Client: A phenylalanine on a helix of my target, a phage tail assembly protein, lies against my minibinder's first helix.

The target is: MGLAKELRARRKVEAREVNVPAWSDDDGPFKLYCRPITCYDLDRLQKKHPNFLSNTTIGAMVDLILMKALDESGDKIFAAADRIDLMGEETNVISDIANQMFAEIESVEALEGN

The starting binder is: SEEERRELRRLLFHFRYNSAKNQVELLSSKVESGSPKASIRSHFETLLRLYEYAEKRYRRLKGKGDLDEEIERKYRSFEKEARRVLRAARRVLR

Computed backbone of the complex, before any changes:
């Protein structure tokens, strides 16, 4: 295994799996991956969406997905152009993905508390 | 600071609560309108996950002593309605 491949595998181990049943195929639910949301990520989201946490819109959740969703190799799945297609999804699909991505905030909160 | 962490914990509750509350309303509407079973199942599964997330944040606030009257009122009402809607959806999905 080459060094680049080993580094990608290490990054993948850090990423959390997010299942998307609505996008299922013959192999089961579609899967995407997300590393922990950082303070930098929240700053970027809040700059565009000032009330992101207190009054989250579907558009803000889509922007989170565009920013953080990774494939199995640790590369971004979506480009900016994919926003239109994601905005066409049912709200429960978008909300489910976004909330799964936020599951890691508690560990970030604990680290900041140290 | 501790005050900033307290504010973040309350904001995270509101995020989870709003997501879950909206999902309760969506699932309730689909059950009442007789939507296709597959659609009801999808929204039911989403609500189960969002309900768990909201409950976790509520318990976190309660354990830290960060609850206020607004959050308590919101969560109490949400919990009652969510359980009612989940039960109704389960009967349809049998």

Consultant: That is target F102, touched by binder L12, F15 and R16. The binder's second helix follows target N92, D96, N99 and E106. These structures are modeled, so every binding effect is a prediction rather than a measurement. Each step alters the best binder so far, the reference.

Client: Is N22M a predicted improvement over the start?

Consultant: Yes, and it becomes the reference. The first-helix asparagine has no steady partner, whereas methionine rests against target I58, probably extending the hydrophobic interface.

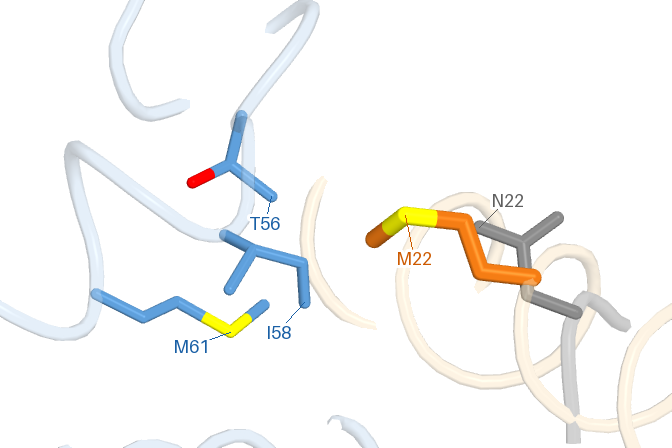
N22M is shown near target T56, I58 and M61, with the old side chain gray, the new orange and target residues blue. Here and below, any dashes link polar atoms that lie close in one sampled model; the text counts only contacts that most of the models share.

Client: If we make S19N, do we lose predicted affinity?

Consultant: Yes, it falls, so serine stays. Both residues hydrogen-bond to target N99, but asparagine also meets target M61, which binder F15 stops touching. The larger side chain may crowd its neighbor in this setting.

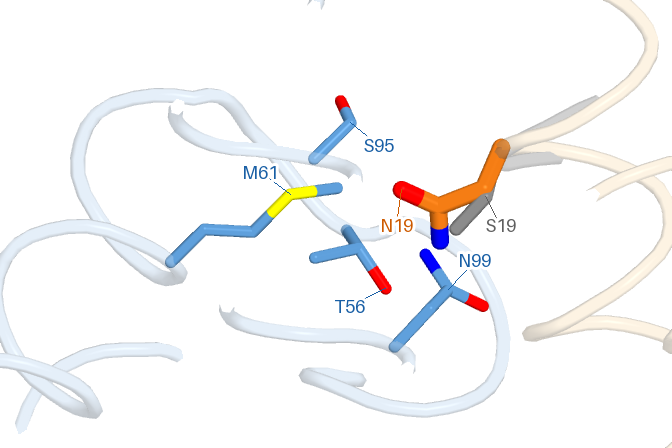
S19N is shown with target M61, S95 and N99.

Client: Claim: L11R/L12I is predicted to bind better. Agree or disagree?

Consultant: Disagree; it's about equal and is not kept. Arginine retains target L53 but loses S54, while isoleucine leaves target F102 and I105 and grazes L111. A salt bridge gained between binder R57 and target E106 may compensate.

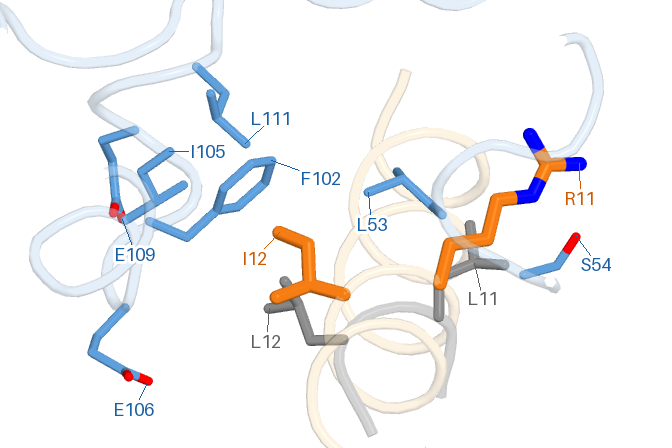
L11R/L12I is shown with target L53, S54, F102 and I105.

Client: Does K56R improve on the reference?

Consultant: No, it's predicted to be on par, so lysine stays. Neither side chain steadily engages the target from this second-helix position.

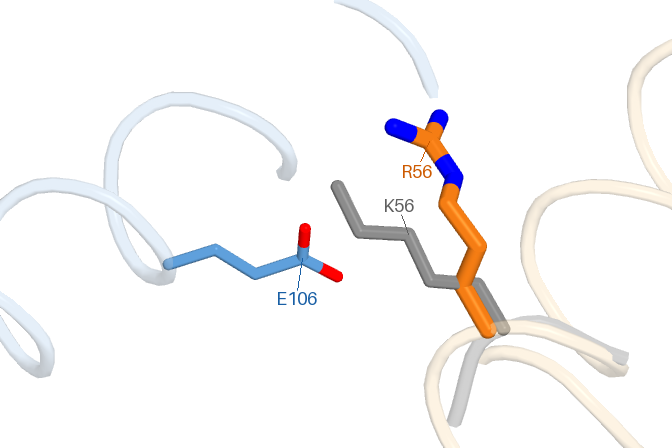
K56R is shown with target E106.

Client: Does L11I cost us affinity?

Consultant: Yes, predicted affinity falls, and we keep leucine. It lies against target L53 and S54, whereas the variant cannot be placed reliably. Isoleucine's branching near the backbone may suit this helical position poorly.

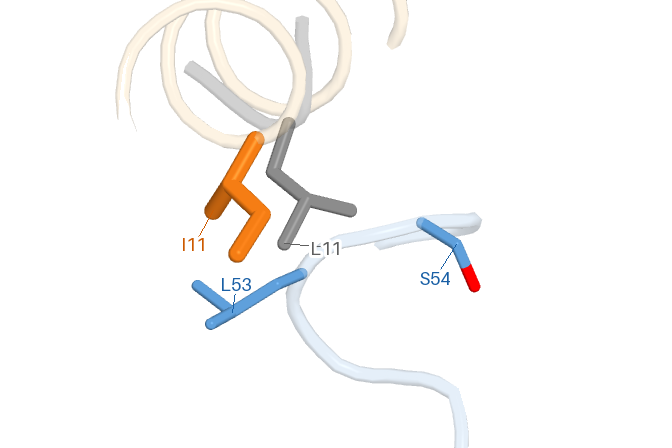
L11I is shown with target L53 and S54.

Client: Suppose I claim R49N/Y53D is a better predicted binder.

Consultant: I disagree; it's far worse and is dropped. In the second helix, R49 forms a salt bridge with target D96, and Y53 covers target N99. The variant's pose is uncertain, but losing a positive charge and adding a negative one plausibly hurts beside an acidic surface.

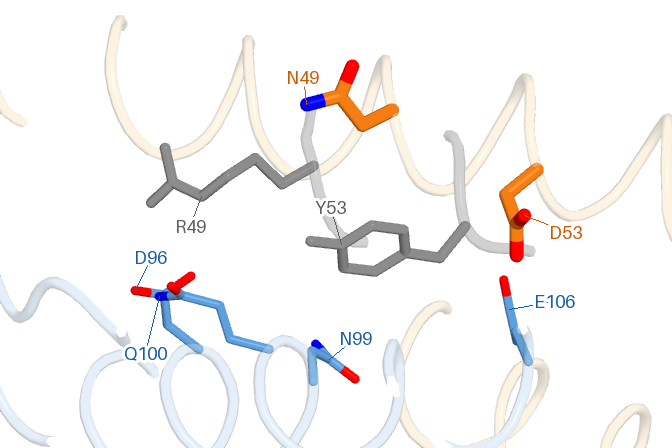
R49N/Y53D is shown with target D96 and N99.

Client: Is L8F/T46I an improvement?

Consultant: Yes, a large predicted one, and both carry forward. Binder L8 has no steady contact, while phenylalanine reaches hydrophobic target L53 and I105. In the second helix, isoleucine gives up threonine's hydrogen bond to target N92 but nestles against N92 and D96. Binder Q23 also gains hydrogen bonds to target T91 and S95. Neither substitution can take sole credit.

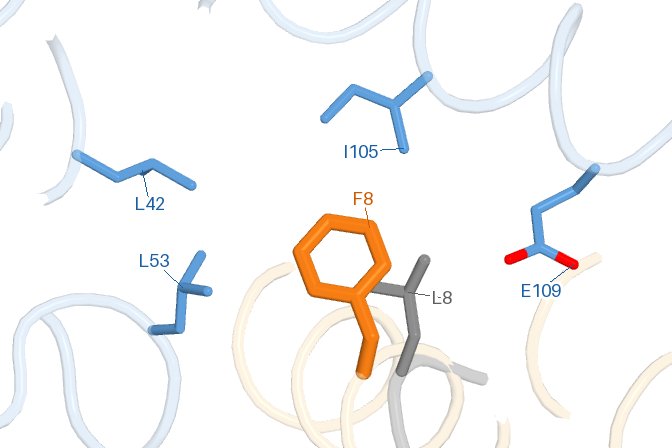
L8F is shown with target L42, L53 and I105.

Client: With L26I/R60Q, do we lose affinity?

Consultant: Yes, modeled affinity falls, so neither stays. Position 26 skims target T91 either way, and glutamine only brushes target E106 and S107, where arginine had no steady partner. The cost may lie elsewhere: binder K30 loses its salt bridge to target E90, and binder H43 its hydrogen bond to target N92.

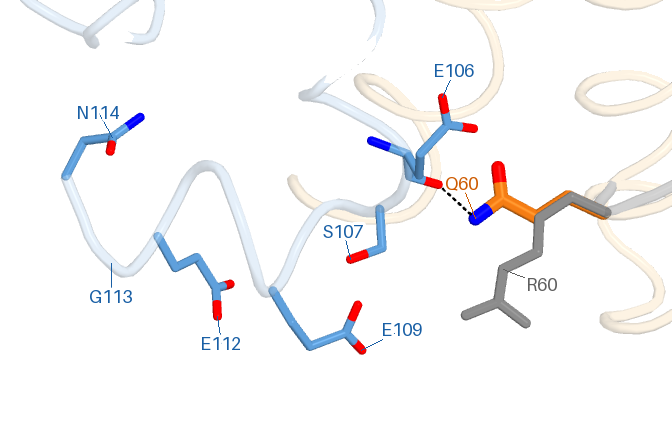
R60Q is shown with target E106 and S107.

Client: Claim: R5D should bind better in the predictions. Agree?

Consultant: Agreed, and it is the new reference. The contacts don't explain it: early in the first helix, arginine forms a salt bridge with target E112, while aspartate holds nothing steadily.

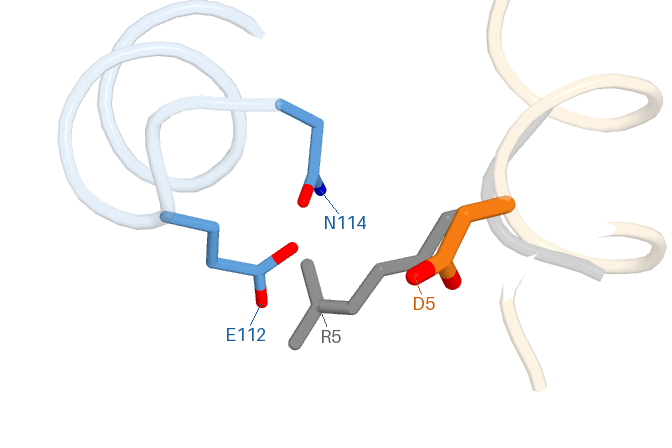
R5D is shown with target E112 and N114.

Client: Is R16Y/K56R an advance?

Consultant: No, it's a large predicted setback and is dropped. Binder R16 hydrogen-bonds to target N99 and pairs with E106; tyrosine merely leans on target N99 and F102. The new R56 hardly reaches target N114. Since K56R alone was neutral earlier, tyrosine is the likelier cause, perhaps through its bulk.

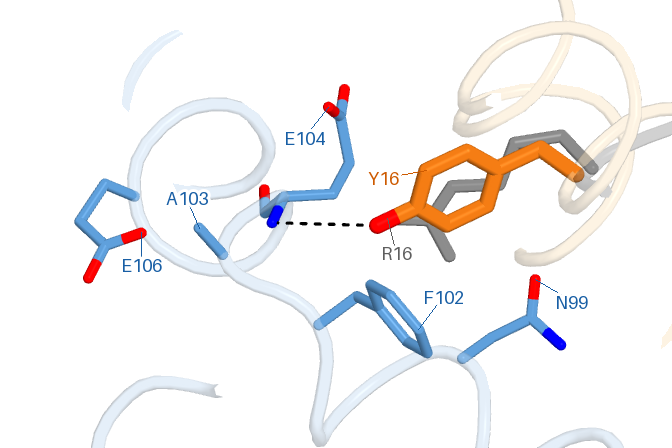
R16Y is shown with target N99, F102 and E106.

Client: If we make F15M, does affinity drop?

Consultant: Yes, sharply in the predictions, so F15 stays. Its ring sits among target F52, L53, T56, N99 and F102, and its backbone hydrogen-bonds to that of L53. Methionine yields no dependable pose; a flexible chain probably cannot fill that space as the ring does.

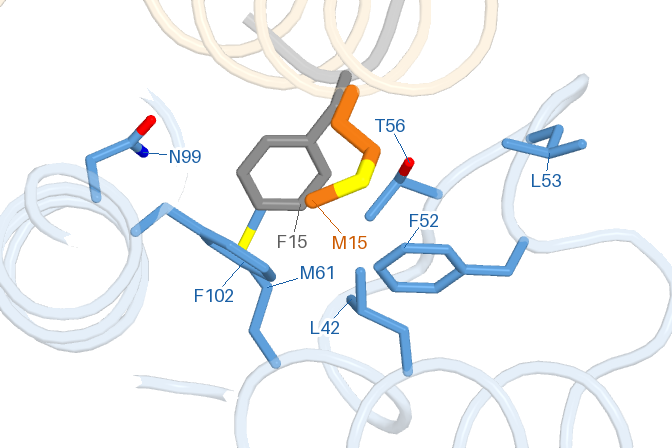
F15M is shown with target F52, L53, T56 and F102.

Client: Would you agree that R9L/H14Y/M22N/R57K is a better predicted binder?

Consultant: No, it's far worse and is discarded. In the reference, R9 grazes target E109, H14 meets target S54, M22 meets target I58, and R57 engages target E106 and E109. Undoing the helpful N22M may contribute, but with four substitutions and no trustworthy pose, blame is uncertain.

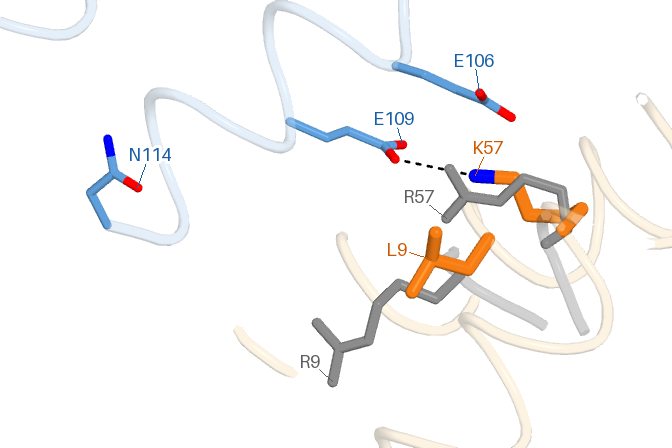
R9L/R57K is shown with target E106 and E109.

Client: Is Y53F an improvement?

Consultant: No, it's predicted to be worse, so tyrosine stays. Phenylalanine keeps target N99 and adds Q100, while binder F8 loses target L42. The hydroxyl seems useful, though the contacts don't show why.

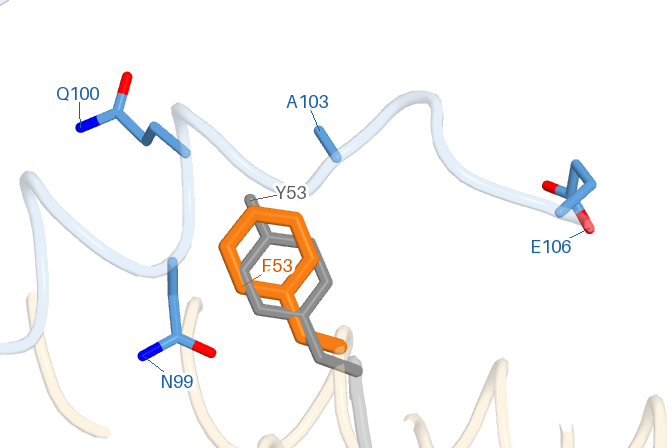
Y53F is shown with target N99 and Q100.

Client: Do we lose affinity with R9S/R60H?

Consultant: Yes, the predicted loss is large, and both arginines stay. Both lightly touch target E109, and R60 also A110; their replacements have no steady partners. Binder L12 also loses target I105. Less positive charge near this acidic stretch may matter more than such faint contacts suggest.

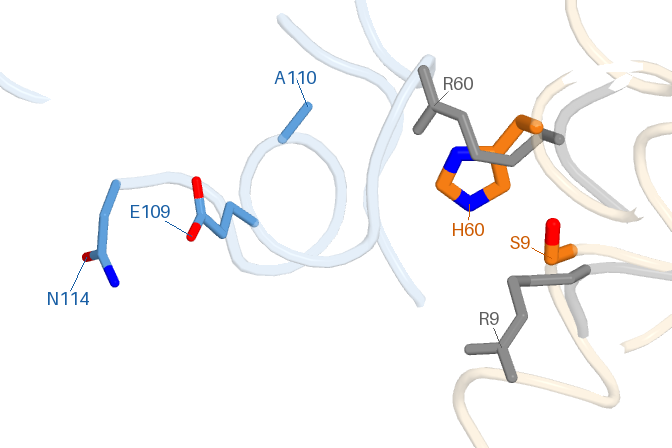
R9S/R60H is shown with target E109 and A110.

Client: Claim: L11Q/R16N/S19N/L26D is predicted to bind better. Agree or disagree?

Consultant: Agree, and all four first-helix substitutions carry forward. Q11 keeps target L53 but not S54, and N16 keeps a hydrogen bond to target N99 without the E106 salt bridge. N19 switches from target N99 to hydrogen bonds with S95 and touches M61, while D26 turns a glancing contact with target T91 into a hydrogen bond.

S19N alone was unfavorable, but here binder F15 gains target M61 instead of losing it. Its effect may depend on its neighbors, though no substitution is isolated.

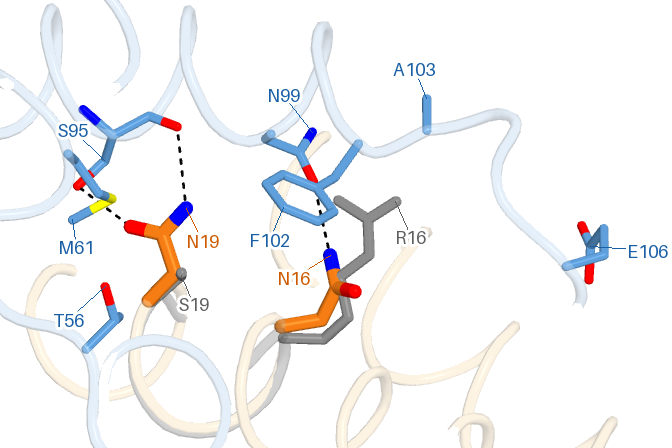
R16N/S19N is shown with target M61, S95 and N99.

Client: Does Q11E/L12A/N19H/R57M improve on that?

Consultant: No, it's predicted to be far worse and is dropped. No reliable pose emerges, so the reasons are tentative. Glutamate brings charge near target L53, alanine shrinks the contact with target F102 and I105, histidine may fit poorly at target S95, and methionine cannot form a salt bridge with target E106.

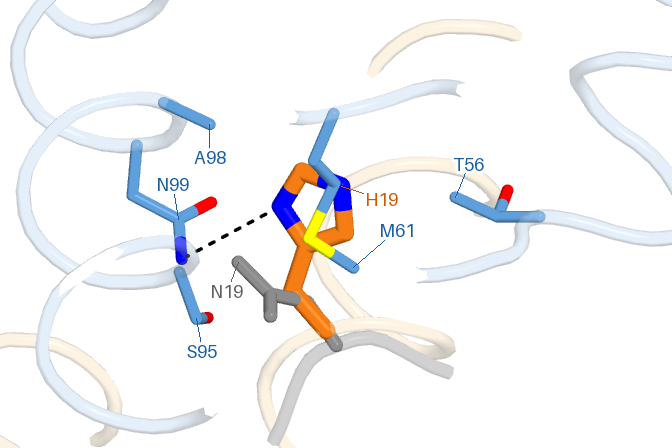
N19H is shown with target M61, S95 and N99.

Client: If we make D26E, do we lose affinity?

Consultant: No, predicted affinity holds, though without a gain aspartate stays. The longer glutamate loses the hydrogen bond and only brushes target T91, suggesting that bond contributes little.

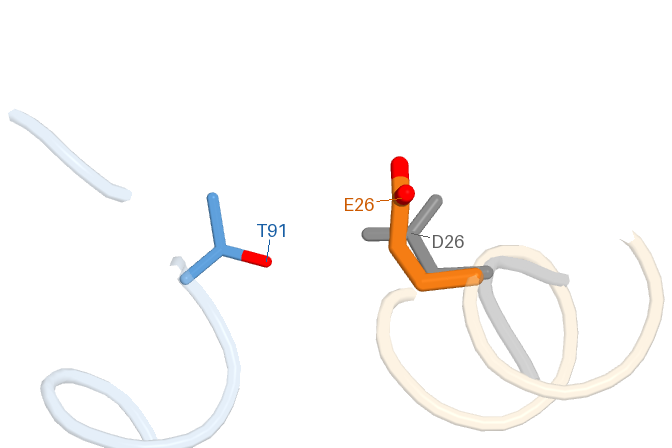
D26E is shown with target T91.

Client: Claim: R57Q is a better predicted binder. Agree?

Consultant: Disagree; it's worse, so arginine stays. From the second helix, it hydrogen-bonds to the backbone of target F102 and I105 and pairs with E106. Glutamine makes no steady contact, probably lacking both the reach and the charge.

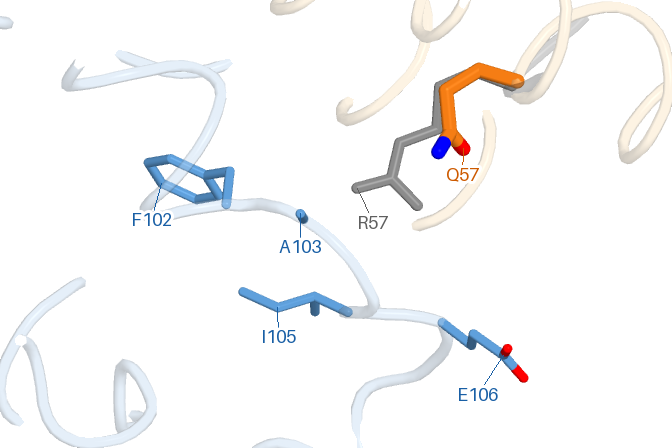
R57Q is shown with target F102, I105 and E106.

Client: Which design comes out best overall?

Consultant: The one carrying R5D/L8F/L11Q/R16N/S19N/N22M/L26D/T46I, predicted to bind far better than the start, with a confidently modeled interface.

Its sequence is: SEEEDREFRRQLFHFNYNNAKMQVEDLSSKVESGSPKASIRSHFEILLRLYEYAEKRYRRLKGKGDLDEEIERKYRSFEKEARRVLRAARRVLR

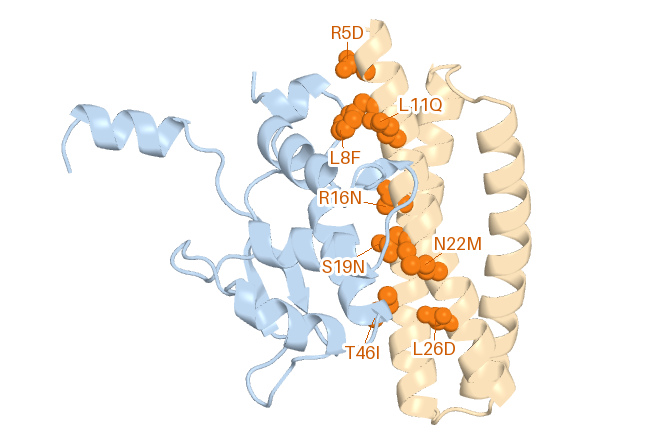
The final complex shows the target in pale blue and the binder in pale orange, with substituted side chains as orange spheres.

Client: So what does this target want from a binder?

Consultant: The predictions favor a hydrophobic face on the first helix: aromatic F8 and F15 around target L53, L12 against target F102 and I105, and M22 on target I58. Beside it, they favor the amides N16, N19 and Q23 in combination, hydrogen-bonding to target N99, S95 and T91. On the second helix, they favor I46 against target N92, tyrosine at 53 over target N99, and arginines at 49 and 57 facing target D96 and E106.

They disfavor methionine at binder position 15, isoleucine at 11, probably a bulky ring at 16, and stripping arginines from 9 and 60 together. Positive charge is not favored everywhere, however: at position 5, aspartate is predicted to do better than a salt-bridging arginine.